# Side-chain changes in a minibinder against a Bacillales phospholipase

An arginine on a helix of the target, a phospholipase from Bacillales, stood out at the binding site, offering both a charged tip for hydrogen bonds and a long stem for nonpolar contact. A 72-residue helical minibinder was modelled against this site. None of these binders was made or assayed, and all structures and binding effects were computed.

Target sequence: MSRKRSSFCIFPGYRWCGPGCSGPGAPINGVDACCKAHDKCLNSGRSRCSCDREFLHCLRPKVNLHDKEGRVATIIYIYMKIQAGFTCSPINKR

Starting binder sequence: QKEVEEKLLAANLDDPSDIKRALAGLVRGVGGDKEEREELLELLEKHDDESEFHRLVDRIIEYVKEAFRANQ

Predicted starting complex, target first:
Amino acid sequence: MSRKRSSFCIFPGYRWCGPGCSGPGAPINGVDACCKAHDKCLNSGRSRCSCDREFLHCLRPKVNLHDKEGRVATIIYIYMKIQAGFTCSPINKR
Amino acid sequence: QKEVEEKLLAANLDDPSDIKRALAGLVRGVGGDKEEREELLELLEKHDDESEFHRLVDRIIEYVKEAFRANQ
């Protein structure tokens, strides 16, 4: 049973964080809730850049080394902020 | 980009010091400005206050983004 759910989720126990990781179920903590909101934003027809910026704003106050949620937030925040520099930049890649 | 994913996803989330090691590996691996790299590595080694961690993370991110720009 458990191998059928969350096979696309990056972090054990998380339900909404990662490509193809879209529930079902309530988010397990605040960081997972940020991921859910990001997933919903991407499905609403809003721009990827706008959704990524909102996601980063949700994650930033959760970044810390004190607990596992904070460490997960740190990893996701770094990855997404670097990636948002590409998705919000009109240019100069090549 | 693969290097970023590999460095970050390899970190042991149960160990705060392993997160710092993964960040140091990222800083060393992206080939950015040498002086900024050395300063960031020193700051990671000295980090002892959670309130400053957000600022250090943001500086590392900017360093990585500049390294990617410069390598294009």

Each trial mutated the best design so far and was compared with it. Mutations were carried forward only where stated.

## Helix contacts around target Tyr79, Leu65 and Tyr77

In trial 1, the model suggested that p.Glu5Gln did not affect recognition of the target. Glu5, in binder helix 1, lay against target Tyr79 and hydrogen-bonded to it. Glutamine kept the contact without the bond, implying that the bond contributed little.

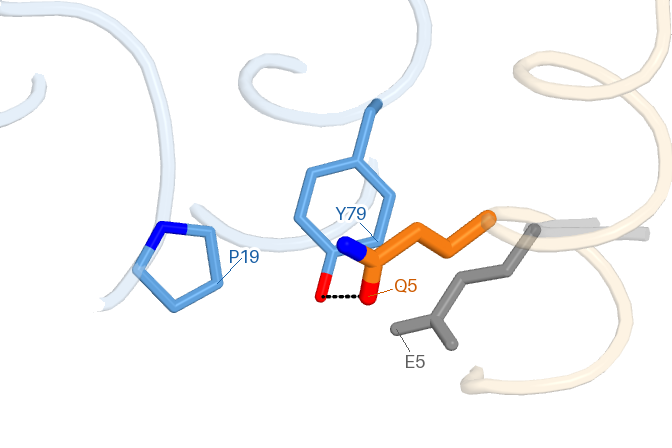
Binder p.Glu5Gln, with the old side chain gray, the new one orange, and target Pro19 and Tyr79 blue. Throughout, dashed lines are the polar contacts of just the one model drawn; only those that persist from model to model count as bonds in the text.

In silico, p.Ile19Gln with p.Lys20Phe (trial 2) sharply lowered affinity. In binder helix 2, Ile19 had touched target Leu65, Arg71 and Ile75, while Lys20 had rested on the same leucine. The variant could not be placed reliably. Burying a polar amide may have been costly, although neither mutation was tried alone.

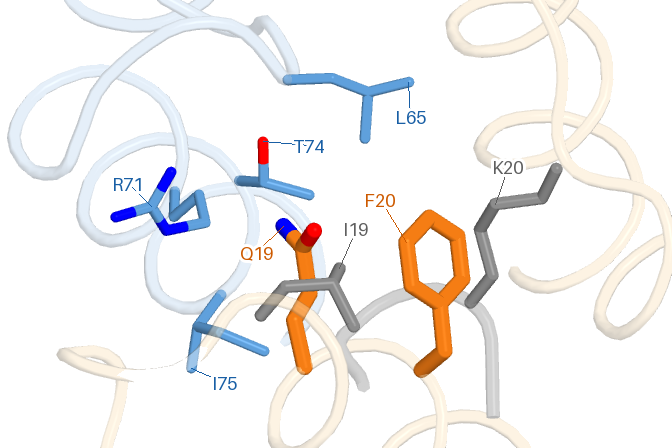
Binder p.Ile19Gln and p.Lys20Phe with target Leu65, Arg71, Thr74 and Ile75.

With p.Asp58Tyr and p.Ile61Val installed in helix 4 (trial 3), the design was predicted to be an inferior binder. Binder Asp58 had formed salt bridges with target Arg60 and Lys81 and a hydrogen bond to Tyr77; tyrosine instead hydrogen-bonded to Arg60 and leaned on Tyr77. Valine retained target Ile78 and Lys81 but lost Tyr77. Either the added bulk at 58 or the shorter reach at 61 could have been responsible.

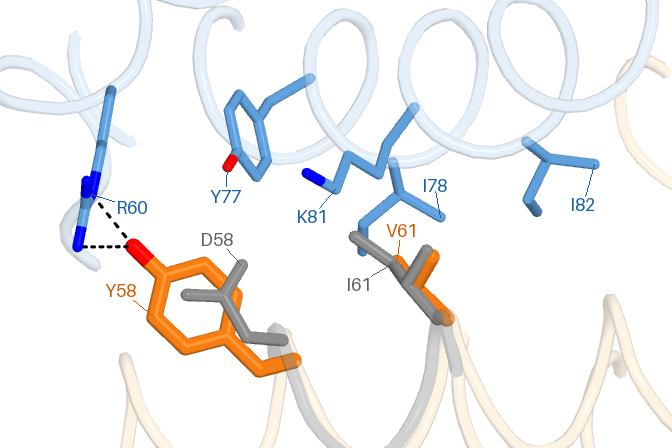
Binder p.Asp58Tyr and p.Ile61Val with target Arg60, Tyr77, Ile78 and Lys81.

Trial 4, p.Leu8Val with p.Glu50Gln, was judged a loss for predicted binding. In helix 1, the shorter valine still met target Ile75 and Ile78 but no longer Tyr79. In helix 4, binder residue 50 shifted from target Asn64 and His66 to Leu65. Reduced nonpolar coverage was a plausible, unconfirmed cause.

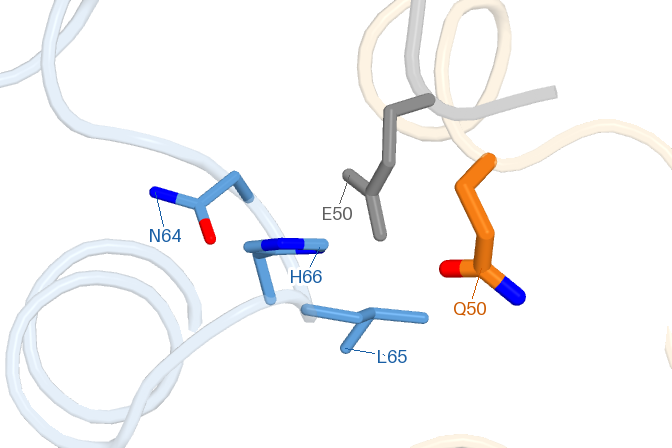
Binder p.Glu50Gln beside target Asn64, Leu65 and His66.

There was reason to expect that p.Glu5Phe (trial 5) made binding stronger, and it was carried forward. The ring lay against target Tyr79 without the former hydrogen bond. Elsewhere, binder Leu13 gained target Val72, and binder Glu50 lost target Asn64. Since removing the charge with glutamine had not helped, the benefit probably came from added nonpolar surface.

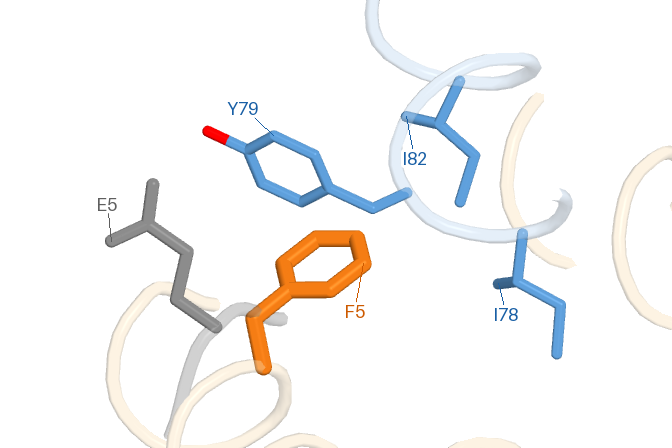
Binder p.Glu5Phe beside target Ile78, Tyr79 and Ile82.

Following p.Ile19Leu (trial 6), the modelled complex was about equally stable. Leucine preserved the helix 2 contacts with target Leu65 and Arg71 and added Thr74 and Ile75. The wider contact brought no clear advantage, suggesting that either aliphatic isomer filled the space adequately.

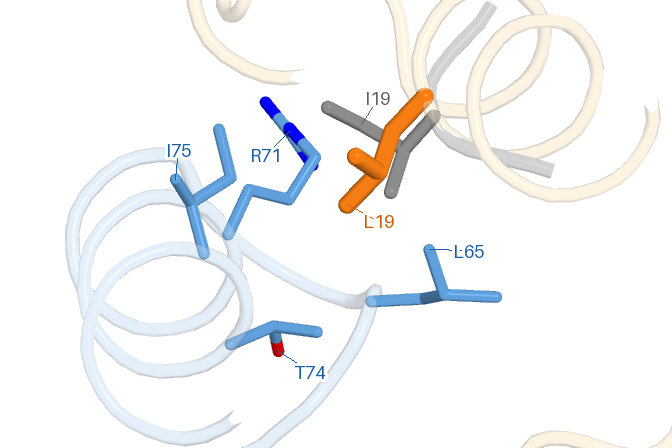
Binder p.Ile19Leu among target Leu65, Arg71, Thr74 and Ile75.

In trial 7, the model suggested that p.Glu50Leu with p.Asp58Trp severely hindered recognition. Binder Glu50 had touched target His66, and binder Asp58 had made polar links to target Arg60, Tyr77 and Lys81. No dependable bound arrangement emerged. Exchanging both helix 4 acids for hydrophobic groups may have suited these polar surroundings poorly.

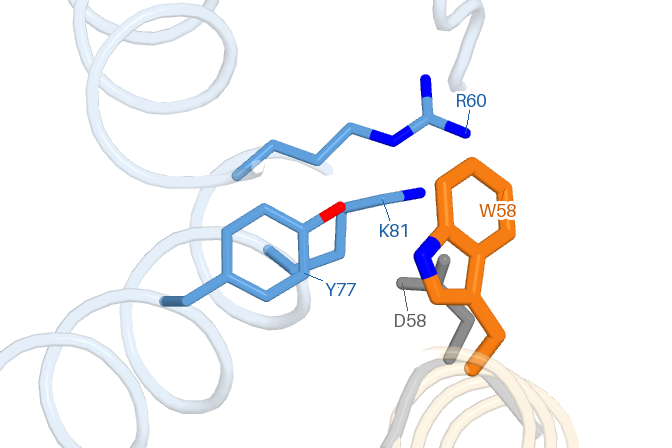
Binder p.Asp58Trp with target Arg60, Tyr77 and Lys81.

## Contacts around target Arg71 and Ile82

In silico, p.Pro16Ile with p.Ile19Arg (trial 8) greatly reduced affinity. Both original helix 2 residues had contacted target Arg71, and the isoleucine also met target Leu65. The variant's placement was uncertain, so repulsion between the new arginine and target Arg71 remained only a possible explanation.

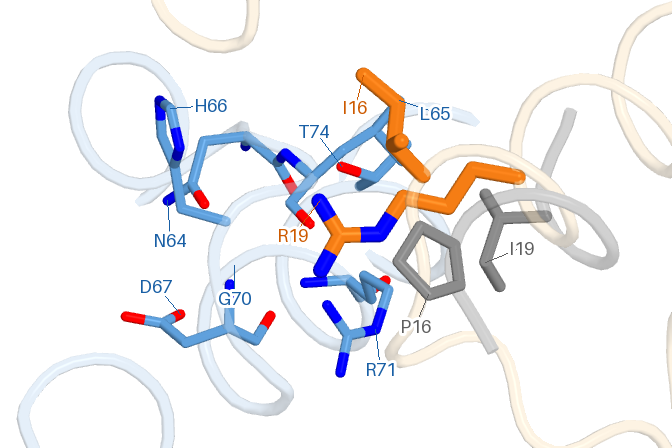
Binder p.Pro16Ile and p.Ile19Arg, overlaid on the earlier design's pose, with target Leu65, His66, Arg71 and Thr74.

With p.Asp15Thr and p.Phe53Asn installed (trial 9), the design was predicted to be a superior binder, and both were carried forward. Binder loop residue 15, previously only grazing target Arg71, now hydrogen-bonded to it through the backbone, as did binder Asp14. In helix 4, asparagine kept target Leu65 but gave up Val63, Asn64 and Thr74. A better-seated loop may have outweighed the lost ring contacts, but the effects were not separated.

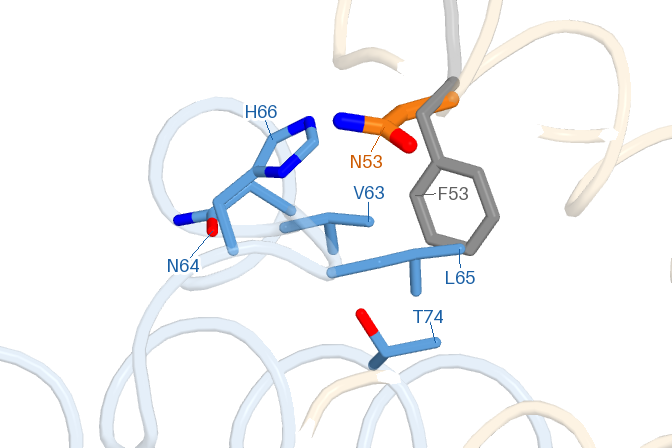
Binder p.Phe53Asn with target Val63, Asn64, Leu65 and Thr74.

Trial 10, p.Val64Asn, amounted to a large loss for predicted binding. Valine in helix 4 had rested on target Ile82, which asparagine scarcely reached. Binder Lys65 and Phe68 also lost that isoleucine, and binder Thr15 lost its backbone bond to target Arg71. A polar amide apparently unsettled this hydrophobic patch.

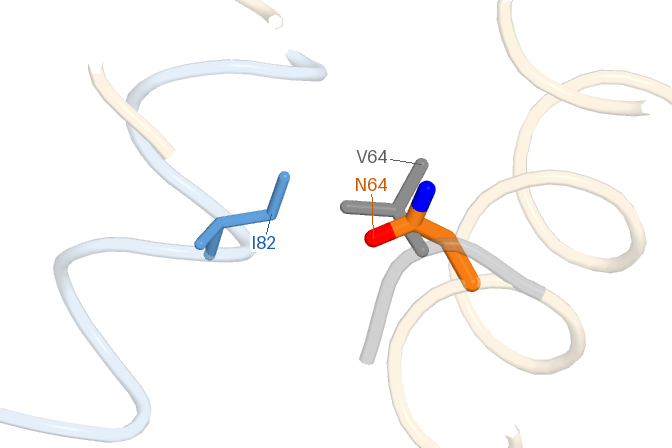
Binder p.Val64Asn beside target Ile82.

In trial 11, p.Phe5Leu with p.Ile19Val was expected to make binding neither stronger nor weaker. Leucine maintained the helix 1 contacts with target Tyr79 and Ile82, suggesting that nonpolar character mattered more there than aromaticity. The smaller valine in helix 2 lost target Ile75 but held Leu65 and Arg71.

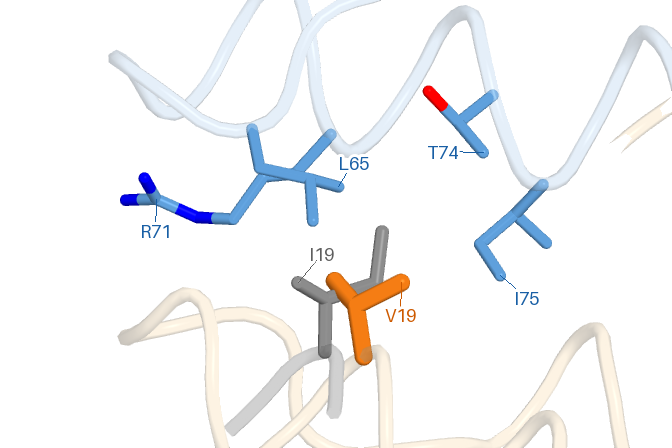
Binder p.Ile19Val among target Leu65, Arg71, Thr74 and Ile75.

## Loops on both sides of the interface

Following p.Leu26Tyr and p.Asn53Tyr (trial 12), the computed complex was about as stable as before. Residue 26, in binder helix 2, remained marginal to the interface. Binder Tyr53 added target Val63, Asn64 and Thr74 to the Leu65 contact and hydrogen-bonded to Thr74. Contacts lost by binder Phe5, Leu9 and Ile19 may have offset these gains.

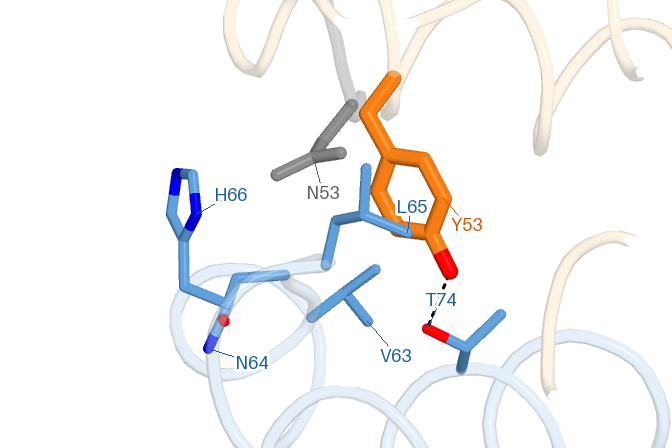
Binder p.Asn53Tyr with target Val63, Asn64, Leu65 and Thr74.

In trial 13, the model suggested that p.Leu13Ile with p.Glu50Ile strongly hindered recognition. Binder loop residue 13 kept target Phe11 and Val72 and gained Lys68, but lost its packing against Arg71 and Ile75. The salt bridge from binder Asp14 to target Lys68 disappeared, along with the bond from binder Thr15 to Arg71. Binder residue 50 made little contact in either form, so distortion of the loop by β-branched isoleucine seemed the likelier cause, though it was not isolated.

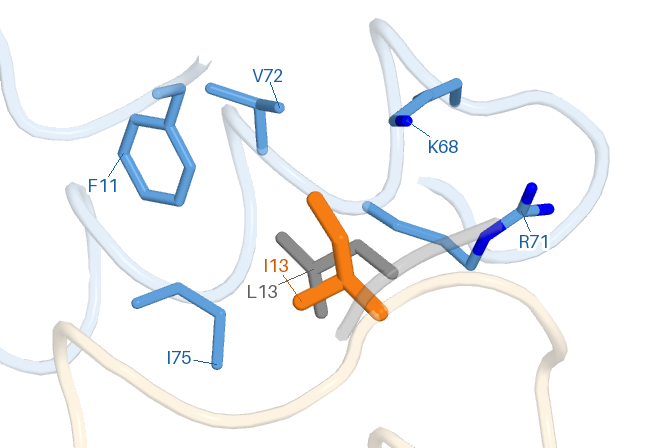
Binder p.Leu13Ile among target Phe11, Lys68, Arg71, Val72 and Ile75.

In silico, p.Pro16Ile with p.Val64Thr (trial 14) left affinity essentially unaltered. Isoleucine in helix 2 reached target Leu65 and His66, whereas proline had only skimmed the surface. Threonine in helix 4 stayed against target Ile82, perhaps because, unlike asparagine, it shares valine's branched shape and retains a methyl group.

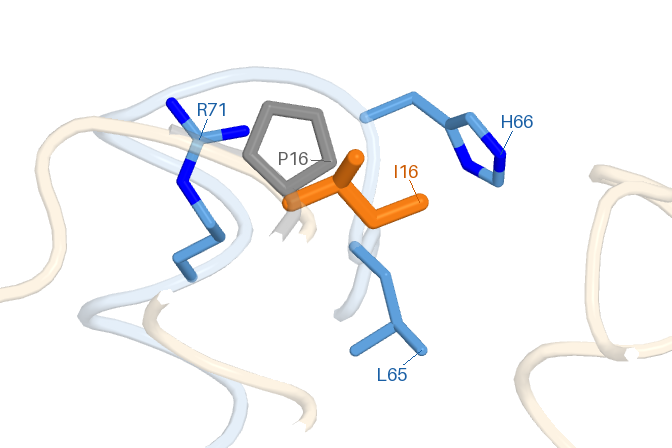
Binder p.Pro16Ile beside target Leu65, His66 and Arg71.

With p.His47Val and p.Asn53Phe installed (trial 15), a superior binder was predicted, and both were carried forward. Restoring binder Phe53 recovered target Val63, Asn64 and Thr74. Binder loop residue 47 largely withdrew from target Leu65, while its neighbour Asp48 gained a backbone hydrogen bond to target His66. Ring packing and loop adjustment may both have contributed, and the result suggested that asparagine had not driven the gain in trial 9.

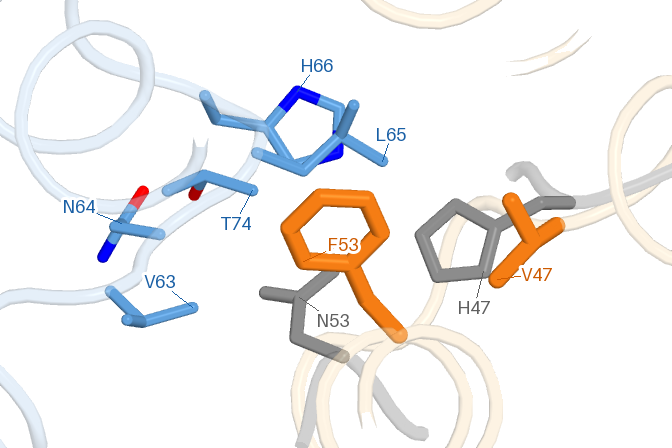
Binder p.His47Val and p.Asn53Phe with target Val63, Asn64, Leu65, His66 and Thr74.

## The face opposite target Tyr77 and Arg60

Trial 16, p.Val57Trp with p.Lys65Phe, represented a heavy loss for predicted binding. In binder helix 4, Val57 had fitted against target Tyr77 and Ile78, and Lys65 against target Ile82. No credible complex was obtained. Tryptophan may have been too large for the valine's space, although the second mutation could also have mattered.

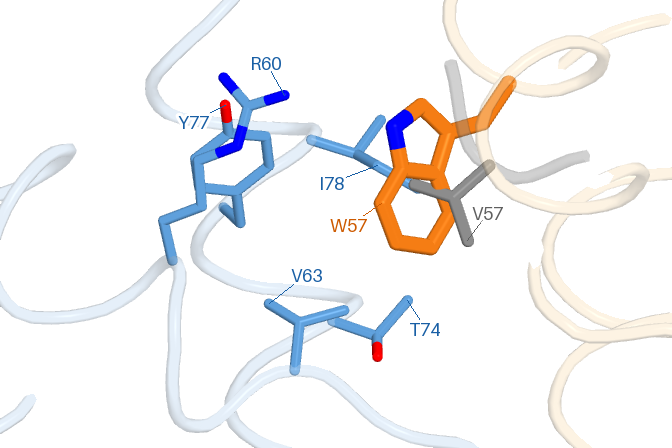
Binder p.Val57Trp with target Arg60, Val63, Thr74, Tyr77 and Ile78.

There was reason to expect that p.Leu13Asp with p.Ile61Trp (trial 17) made binding much weaker. Binder Leu13 had nestled among target Phe11, Arg71, Val72 and Ile75, and binder Ile61 against target Tyr77, Ile78 and Lys81. The binding mode was unresolved. A charge in the largely nonpolar pocket, crowding along helix 4, or both could have accounted for this.

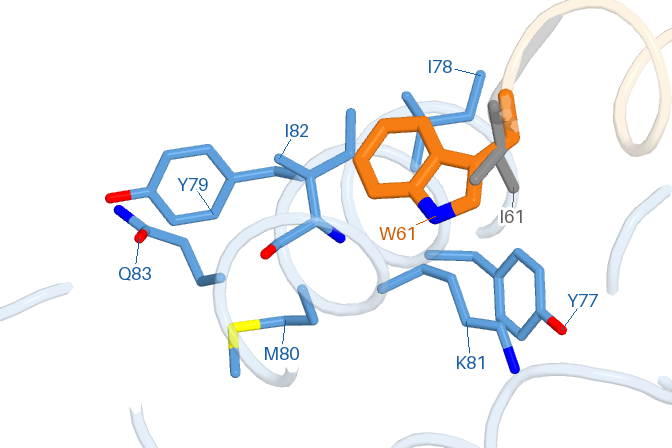
Binder p.Ile61Trp, overlaid on the earlier design's pose, with target Tyr77, Ile78, Lys81 and Ile82.

Following p.Thr15Ser and p.His54Thr (trial 18), the modelled complex was similarly stable. Serine preserved the loop's backbone bond to target Arg71, which apparently did not require threonine's methyl group. In helix 4, the shorter residue 54 nearly lost target Arg60 and Val63, while binder Val57 gained target Thr74. The histidine's contacts therefore appeared dispensable.

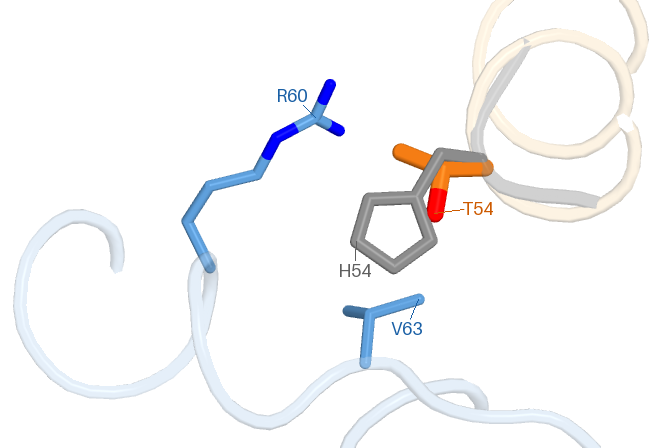
Binder p.His54Thr beside target Arg60 and Val63.

In trial 19, the model suggested that p.Asp58Thr did not appreciably affect recognition. The helix 4 aspartate had formed a salt bridge with target Arg60, whereas threonine made no persistent contact. The bridge was probably worth little, as is common where water competes for charged groups.

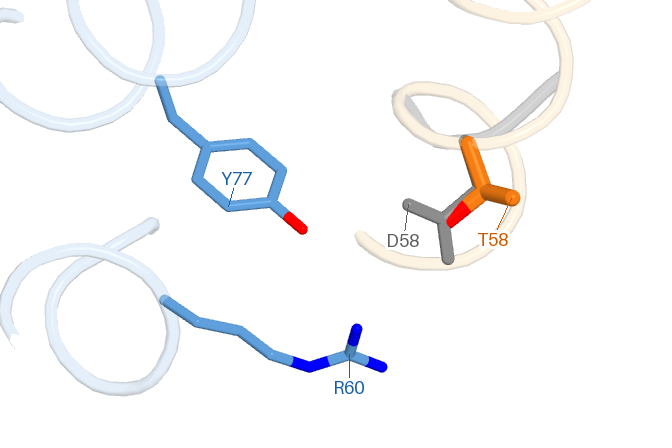
Binder p.Asp58Thr beside target Arg60 and Tyr77.

## The interface as a whole

The best design overall came from trial 15. It differed from the start by p.Glu5Phe, p.Asp15Thr and p.His47Val, with position 53 returned to phenylalanine. It ranked far above the start in predicted binding, and its interface was modelled with confidence.

Final binder sequence: QKEVFEKLLAANLDTPSDIKRALAGLVRGVGGDKEEREELLELLEKVDDESEFHRLVDRIIEYVKEAFRANQ

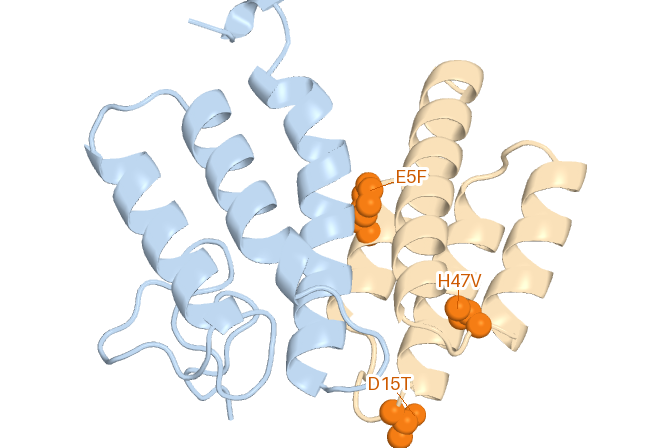
The final complex, with the target pale blue, the binder pale orange and side chains that differ from the start as orange spheres.

The predictions favored well-fitted nonpolar side chains along target Ile75, Ile78, Tyr79 and Ile82. On the binder, this meant phenylalanine or leucine at 5, isoleucine, leucine or valine at 19, and valine or the similarly shaped threonine at 64. They also favored retaining binder Leu8, Leu13, Val57 and Ile61, although that evidence came only from paired mutations.

Around this core, the preferred design offered backbone hydrogen bonds from binder residues 13 to 15 to target Arg71, with threonine or serine acceptable at 15. It also combined binder Val47 with Phe53, whose ring lay against the target loop containing Leu65. The polar contacts of binder residues 54 and 58 seemed less important.

The clearest substitution to avoid was asparagine at binder position 64. In paired trials, the predictions also disfavored binders with polar or charged residues at 19, isoleucine or aspartate at 13, shorter side chains at 8 or 61, and bulky aromatics at 57, 58 or 61.